# Substitutions in a nanobody designed against ParE

The target was the plasmid stabilization system protein ParE from Pseudomonadota.

Target sequence: MELRIHPAAEHELDEALNWCKAHYGQRASTRLRLQFERAGELLMTHPELGSPAPTQARQLPLRRYPFTLIYRIDGAVIHVLAVMHQRRKPGYWDERK

Starting nanobody, numbered sequentially along the chain: EVQLVESGGGLVQAGGSLRLSCAASGSIDRILSQRWYRQAPGKQRELVASINEDGNTKYVDSVKGRFTISRDNAENTLYLQMNSLKPEDTAVYYCWDLRRPDELAMYWGQGTQVTVSS

Co-folded model of the target and the binder:
Amino acid sequence: MELRIHPAAEHELDEALNWCKAHYGQRASTRLRLQFERAGELLMTHPELGSPAPTQARQLPLRRYPFTLIYRIDGAVIHVLAVMHQRRKPGYWDERK
Amino acid sequence: EVQLVESGGGLVQAGGSLRLSCAASGSIDRILSQRWYRQAPGKQRELVASINEDGNTKYVDSVKGRFTISRDNAENTLYLQMNSLKPEDTAVYYCWDLRRPDELAMYWGQGTQVTVSS
Repeated sequence: MELRIHPAAEHELDEALNWCKAHYGQRASTRLRLQFERAGELLMTHPELGSPAPTQARQLPLRRYPFTLIYRIDGAVIHVLAVMHQRRKPGYWDERK
Repeated sequence: EVQLVESGGGLVQAGGSLRLSCAASGSIDRILSQRWYRQAPGKQRELVASINEDGNTKYVDSVKGRFTISRDNAENTLYLQMNSLKPEDTAVYYCWDLRRPDELAMYWGQGTQVTVSS
């Protein structure tokens, strides 16, 4: 089982980490990164854990942060398509493959 | 593509030692984080030890002083030295990588069984 992060989702993660650092400090940003990593571990063990999302995707909220992982299951690979801030419109990741 | 293969597990008496290895096939490009997890029968998979890109290590309290995580970048291999083993260390041990061969990716190994008899 592997999990791959789309380059656009990696960019969104970096933006989220920078925003978190700027508003809440380095300690909070480090915790957000750990939450992302642990969510990835969890999905690789339990791919169906997230709930349905538009465009045949699934979503898993990051606990205590305003971000949601958007992903698709493709056989033995999980593709993380977005690290979505809660204020974004669902489905904006549609062209990401 | 990266595949992780754990080895070095087995049956050992309490107080004994084992060295686990996790060999990665593929590029040894940027490794961001590597970890050992374990899962005992009927329990959730738990973190045991981690090593980050800078070489900084962390351990769960129950293994501090007994277990040592390390890596050999030339051999693309992660290690877990387990000393003073206890029956409660009995579990399947998994390696986990966060790295960037072409894109950022996470990988699980298949696991290696460690059994510590009293």

All structures described here, and the effect of every substitution, were computed rather than measured.

## Step 1: Position 98

Changing L to G at position 98, in the binder's CDR3, was predicted to be deleterious. Neither the starting design nor this variant could be placed on ParE with confidence, so the result could not be traced to a contact. The starting design remained the template.

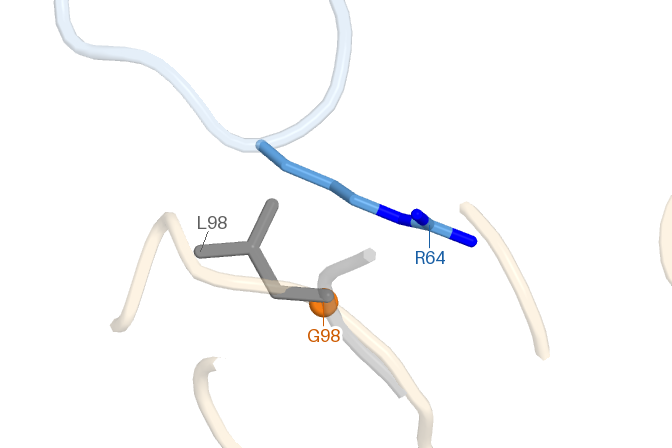
L to G at position 98 near target R64, with the old binder laid onto the new pose; in the close-ups, old side chains are gray, new ones orange and target residues blue. These views use one predicted model apiece and draw its polar contacts as dashes; some don't hold up in repeat predictions, and the text doesn't count them.

## Step 2: Position 106

The substitution of M to K at position 106, also in CDR3, ranked lower than the template. It put a positive charge on a flexible, previously nonpolar side chain, but with both complexes uncertain, the surroundings of that charge were unknown.

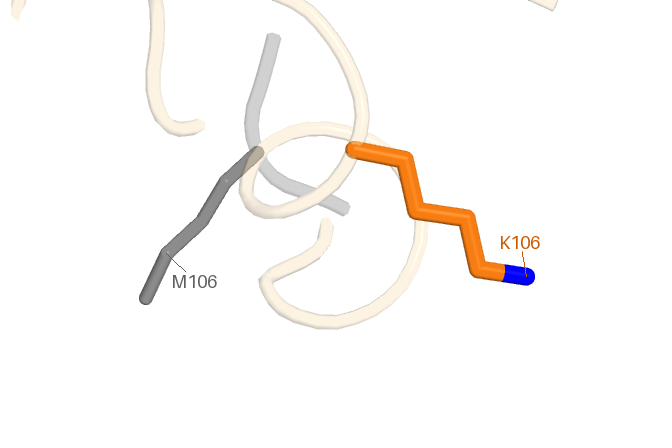
M to K at position 106, with the old binder laid onto the new pose and no target residue close enough to draw.

## Step 3: Position 96

With W to F at position 96, the binder was predicted to bind more weakly. This CDR3 residue stayed aromatic while losing some surface and its indole NH. Neither model was reliable enough to show whether that mattered at the interface.

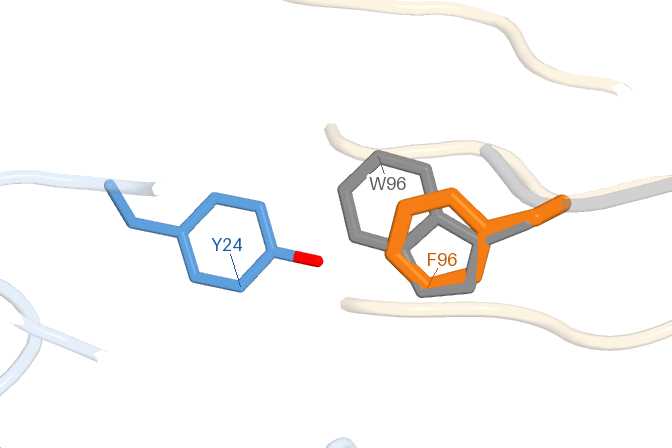
W to F at position 96 near target Y24, with the old binder laid onto the new pose.

## Step 4: Position 100

R to H at position 100 was predicted to be damaging. Histidine is shorter than arginine and mostly uncharged at neutral pH, so this CDR3 site lost both reach and charge. The binding mode remained unresolved, and the template kept R100.

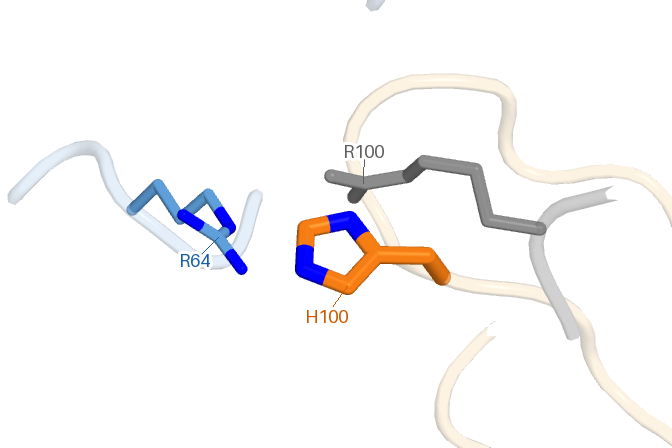
R to H at position 100 near target R64, with the old binder laid onto the new pose.

## Step 5: Position 107

Going from Y to W at position 107 lowered the ranking. The larger ring system near the end of CDR3 did not settle the nanobody onto a definite site, which left no dependable contacts to compare.

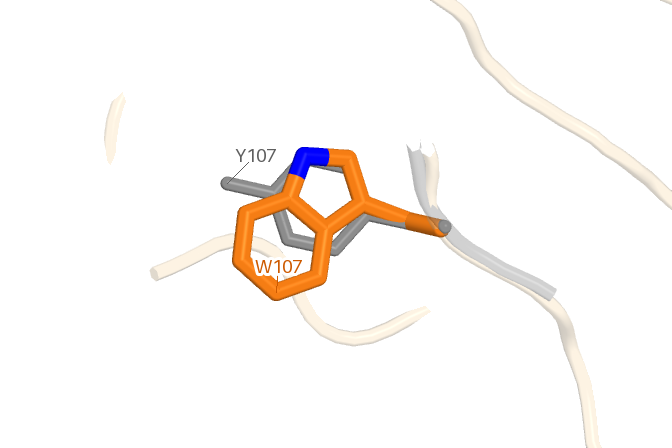
Y to W at position 107, with the old binder laid onto the new pose and no target residue within drawing range.

## Step 6: Position 96

The change of W to R at position 96 was predicted to be deleterious. Like phenylalanine, arginine did worse than tryptophan here, and again the docking was too uncertain to say why. The starting design was still the template.

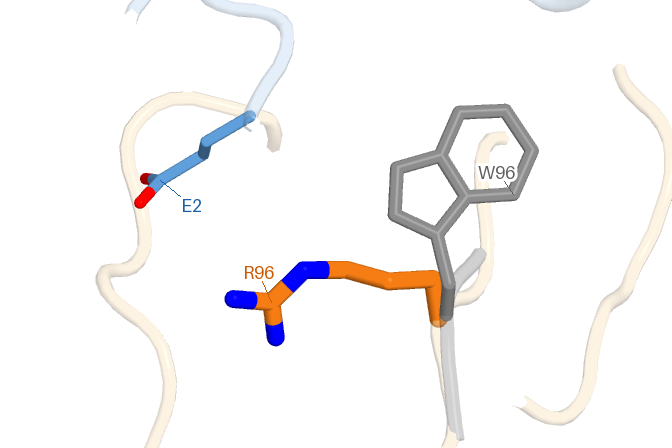
W to R at position 96 near target E2, with the old binder laid onto the new pose.

## Step 7: Position 98

L to F at position 98 was predicted to be highly advantageous, and the variant became the template. The leucine version had no well-defined complex, whereas binder F98 now lay against target I5, on a strand, and F36 and E37, on a helix. A broad, rigid ring probably bridged these elements better than leucine could.

The rest of the interface could now be read as well. Binder L104 and M106 made main-chain hydrogen bonds with target I5 and L3, pairing CDR3 with the strand, while CDR1 met the helix at target R33 and E37.

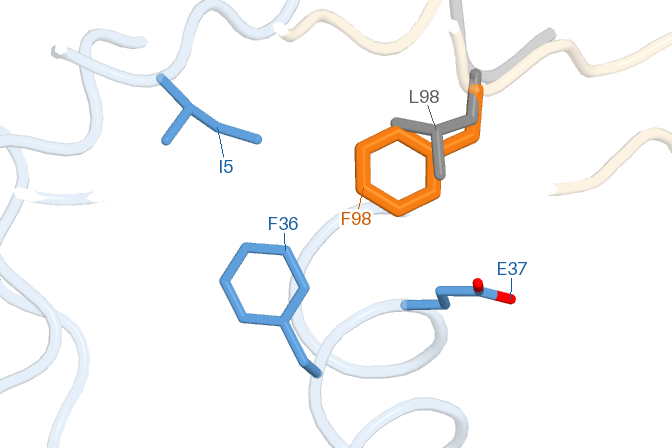
L to F at position 98, with target I5, F36 and E37.

## Step 8: Position 33

S to T at position 33, in the binder's CDR1, was predicted to be neutral. The serine had hydrogen-bonded to target E37. Threonine kept that bond and also packed against the glutamate, as its extra methyl group would allow. The added contact brought no clear gain, and the template retained serine.

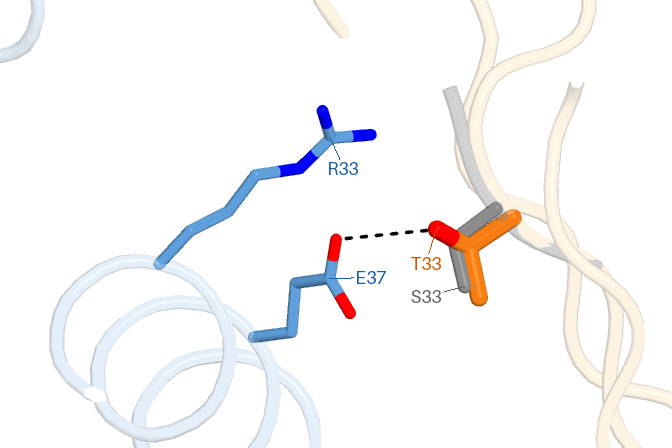
S to T at binder position 33, with target R33 and E37.

## Step 9: Position 106

Carrying M to W at position 106, the nanobody was predicted to bind much more weakly. Besides its main-chain bond to target L3, the methionine had nestled among target L3, F36, G40 and M44. With tryptophan, the complex could no longer be modelled confidently. The hollow over G40 seemed suited to a slender, flexible chain, and a rigid indole may not have fitted.

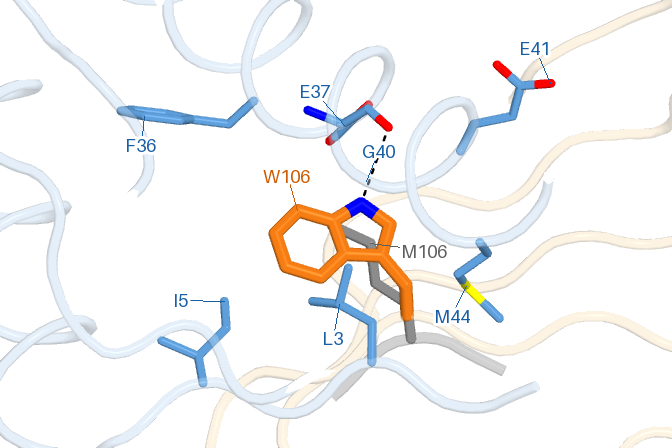
M to W at position 106, with target L3, I5, F36, E37, G40, E41 and M44.

## Step 10: Position 98

F to S at position 98 ranked far below the template. The ring that had covered target I5, F36 and E37 gave way to a small polar group, and the docking became uncertain again. Together with the glycine and leucine versions, this suggested that the site needed a large, flat hydrophobic surface.

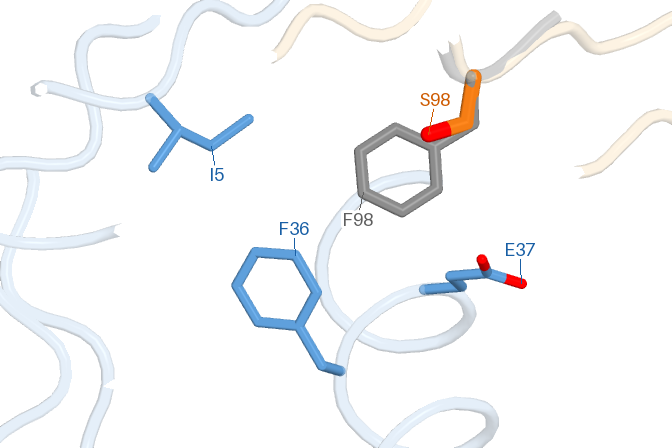
F to S at position 98, with target I5, F36 and E37.

## Step 11: Position 104

A change of L to V at position 104 was predicted to be severely damaging. The CDR3 leucine had hydrogen-bonded to target I5 through the main chain and rested against I5 and E10, but the valine variant had no dependable placement. Although valine generally favors strands, it is shorter and branches next to the backbone, so it probably could not reach the same surface.

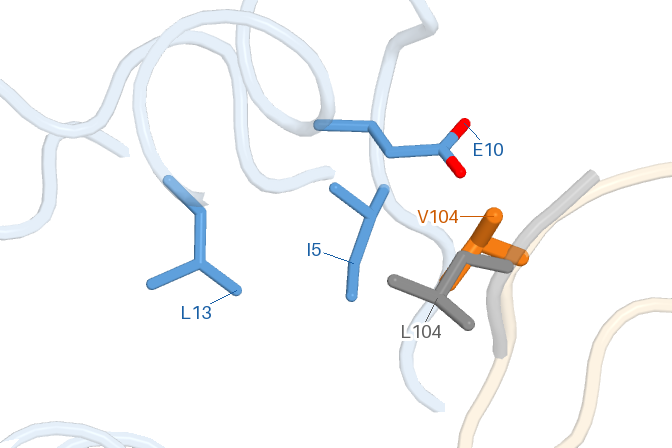
L to V at position 104, with target I5, E10 and L13.

## Step 12: Position 33

For S to W at position 33, the prediction was strongly deleterious. The hydroxyl that had bonded to target E37 was gone, and so was the well-defined complex. A site that accepted serine and threonine may have had too little room for an indole so close to the helix.

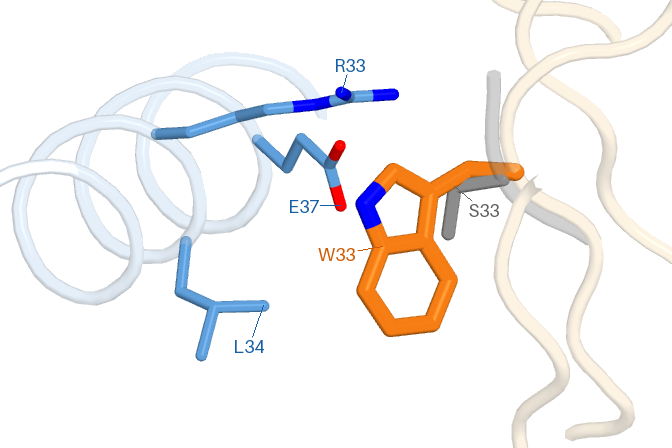
S to W at binder position 33, laid onto the earlier design's pose, with target R33, L34 and E37.

## Step 13: Position 106

M to L at position 106 was predicted to weaken binding greatly. Despite leucine's similar size and hydrophobicity, no reliable arrangement replaced the methionine's fit against target L3, F36, G40 and M44. Shape therefore appeared to matter, since leucine is branched and has less reach. The template kept M106.

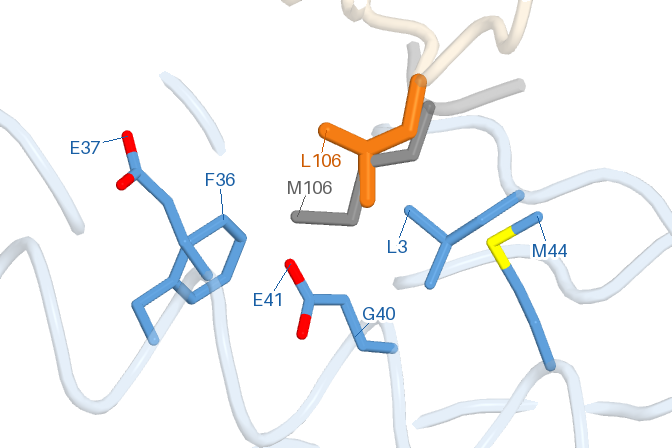
M to L at position 106, with target L3, F36, E37, G40, E41 and M44.

## Step 14: Position 33

The substitution of S to L at position 33 ranked much lower. Leucine's side chain could not take over the hydrogen bond to target E37, and the nanobody's placement became doubtful. The variants here pointed to a preference for a small hydroxyl-bearing residue, though they did not separate the cost of added bulk from that of the missing hydroxyl.

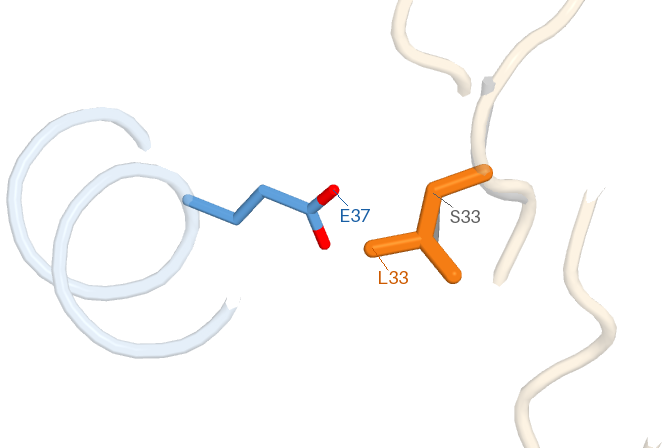
S to L at binder position 33, laid onto the earlier design's pose, with target E37.

## Step 15: Position 104

L to M at position 104 was predicted to be tolerated, with about the same ranking as the template. Methionine preserved the main-chain bond to target I5 and the packing against I5 and E10, and it extended to target L13. Meanwhile, binder F98 lost contact with I5, which may have offset that gain. Leucine was retained.

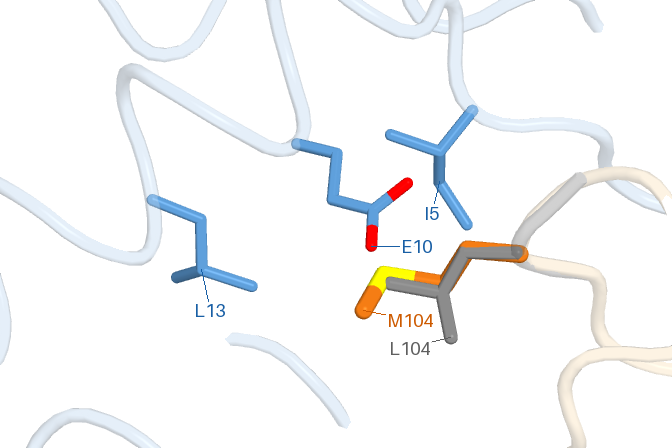
L to M at position 104, with target I5, E10 and L13.

## Step 16: Position 32

With L to F at position 32, in CDR1, the binder was predicted to bind far more weakly. The leucine had lain against target R33 and made a backbone hydrogen bond to it, while the phenylalanine variant gave no trustworthy complex. Aromatic rings can stack favorably on arginine, but here the larger group may have disturbed the loop's approach to the helix.

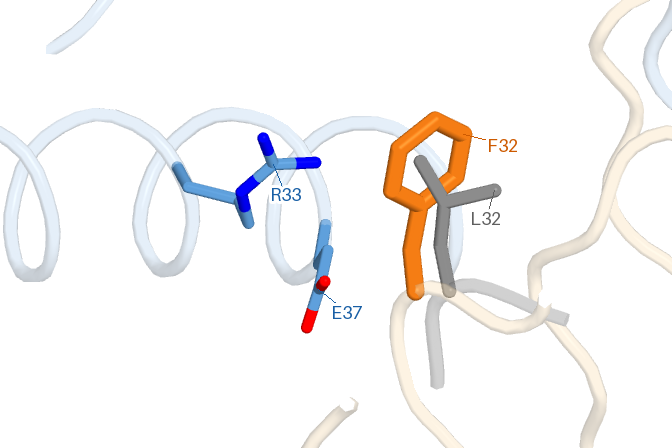
L to F at binder position 32, with target R33 and E37.

## Step 17: Position 100

R to K at position 100 was predicted to be strongly beneficial, and this variant became the template, carrying both F98 and K100. Arginine and lysine each formed a salt bridge with target E10. The new contact was farther along CDR3, where binder E103 now packed against target P7. The slimmer lysine may have let the loop sit closer while keeping the charge pair, but the contacts alone did not explain so large a gain.

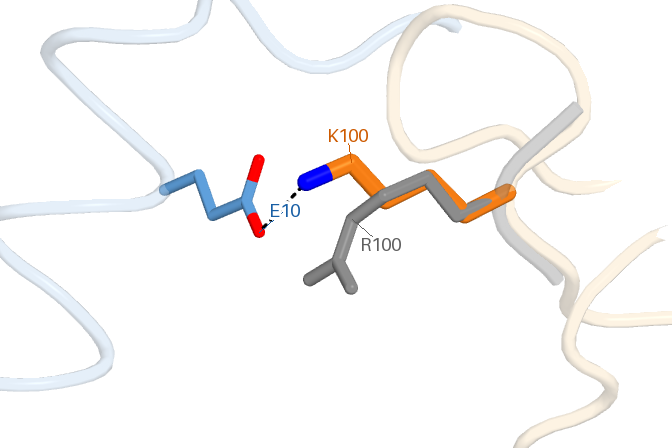
R to K at position 100, with target E10.

## Step 18: Position 104

L to M at position 104, now alongside K100, was predicted to be neutral. Methionine reproduced leucine's main-chain bond to target I5 and its packing against I5 and E10, this time without the L13 contact. In both backgrounds, a side chain longer than valine seemed sufficient. The template kept L104.

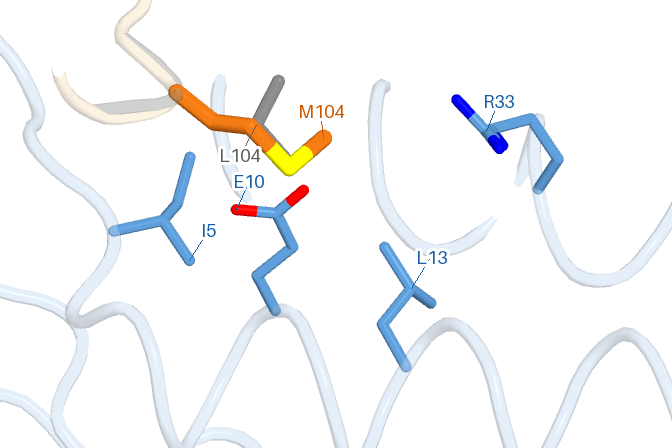
L to M at position 104, with target I5, E10, L13 and R33.

## Step 19: Position 106

M to S at position 106 was predicted to be very damaging. Serine kept the main-chain bond and packing with target L3 and added a hydrogen bond to that residue's backbone, but it no longer touched target F36, G40 or M44.

The nanobody also shifted. Binder R30 gained salt bridges with target E10 and D14, and binder N52 hydrogen-bonded to target E37. In exchange, binder R35 lost its salt bridge with E37, and binder W96 came away from target E37 and E41. The new polar interactions apparently could not make up for the vacated hydrophobic site and the loosened hold on the helix, and the substitution was not kept.

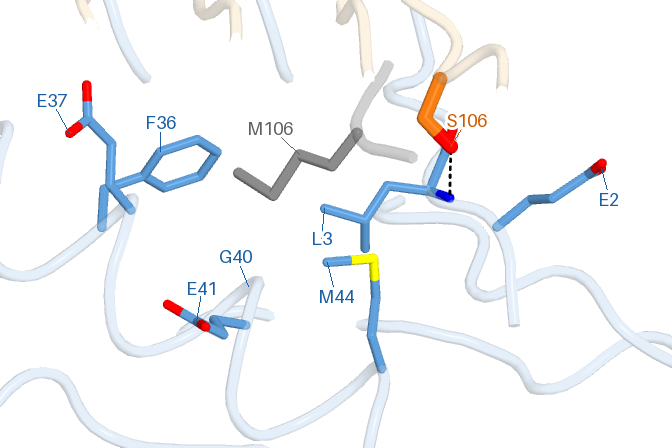
M to S at position 106, with target E2, L3, F36, E37, G40, E41 and M44.

## The resulting design

The best design was the template from step 17, which combined L to F at position 98 with R to K at position 100. It ranked far higher than the starting nanobody, and its interface was predicted with confidence.

Final sequence: EVQLVESGGGLVQAGGSLRLSCAASGSIDRILSQRWYRQAPGKQRELVASINEDGNTKYVDSVKGRFTISRDNAENTLYLQMNSLKPEDTAVYYCWDFRKPDELAMYWGQGTQVTVSS

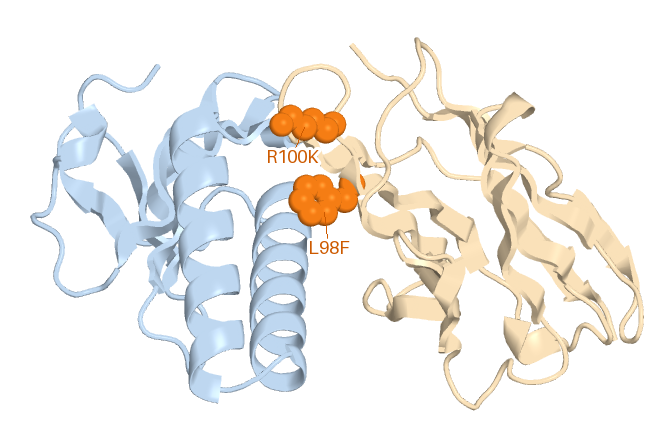
The whole final complex, with the target pale blue, the binder pale orange and the side chains that differ from the start as orange spheres.

## What the predictions favor against ParE

The predictions favored a CDR3 paired with ParE's N-terminal strand, through main-chain bonds from binder positions 104 and 106 to target I5 and L3, with hydrophobic side chains packed between that strand and the neighboring helix. Position 98 needed phenylalanine, among the residues tried, to cover target I5, F36 and E37. Position 106 favored the long, unbranched, nonpolar methionine against target L3, F36, G40 and M44. Position 104 accepted leucine or methionine.

Around this core, positive side chains met the target's glutamates. Binder position 100 paired with target E10, with lysine much preferred to arginine, and binder R35 paired with target E37. In CDR1, leucine suited position 32 against target R33, and a small hydroxyl-bearing residue suited position 33 beside target E37.

Binder W96 and the framework residues Y37 and W108 lay along the helix around target E41, while binder E103, A105 and Y107 touched target P7, R4 and E2, respectively. Of these, only W96 and Y107 were varied, and only before a confident complex emerged, so their requirements were less clear.

The changes to avoid were smaller side chains at binder position 98, valine at 104, phenylalanine at 32, large hydrophobic residues at 33, and any of the tested replacements for M106. Even conservative substitutions could have large predicted effects, and extra polar contacts did not compensate for lost hydrophobic packing.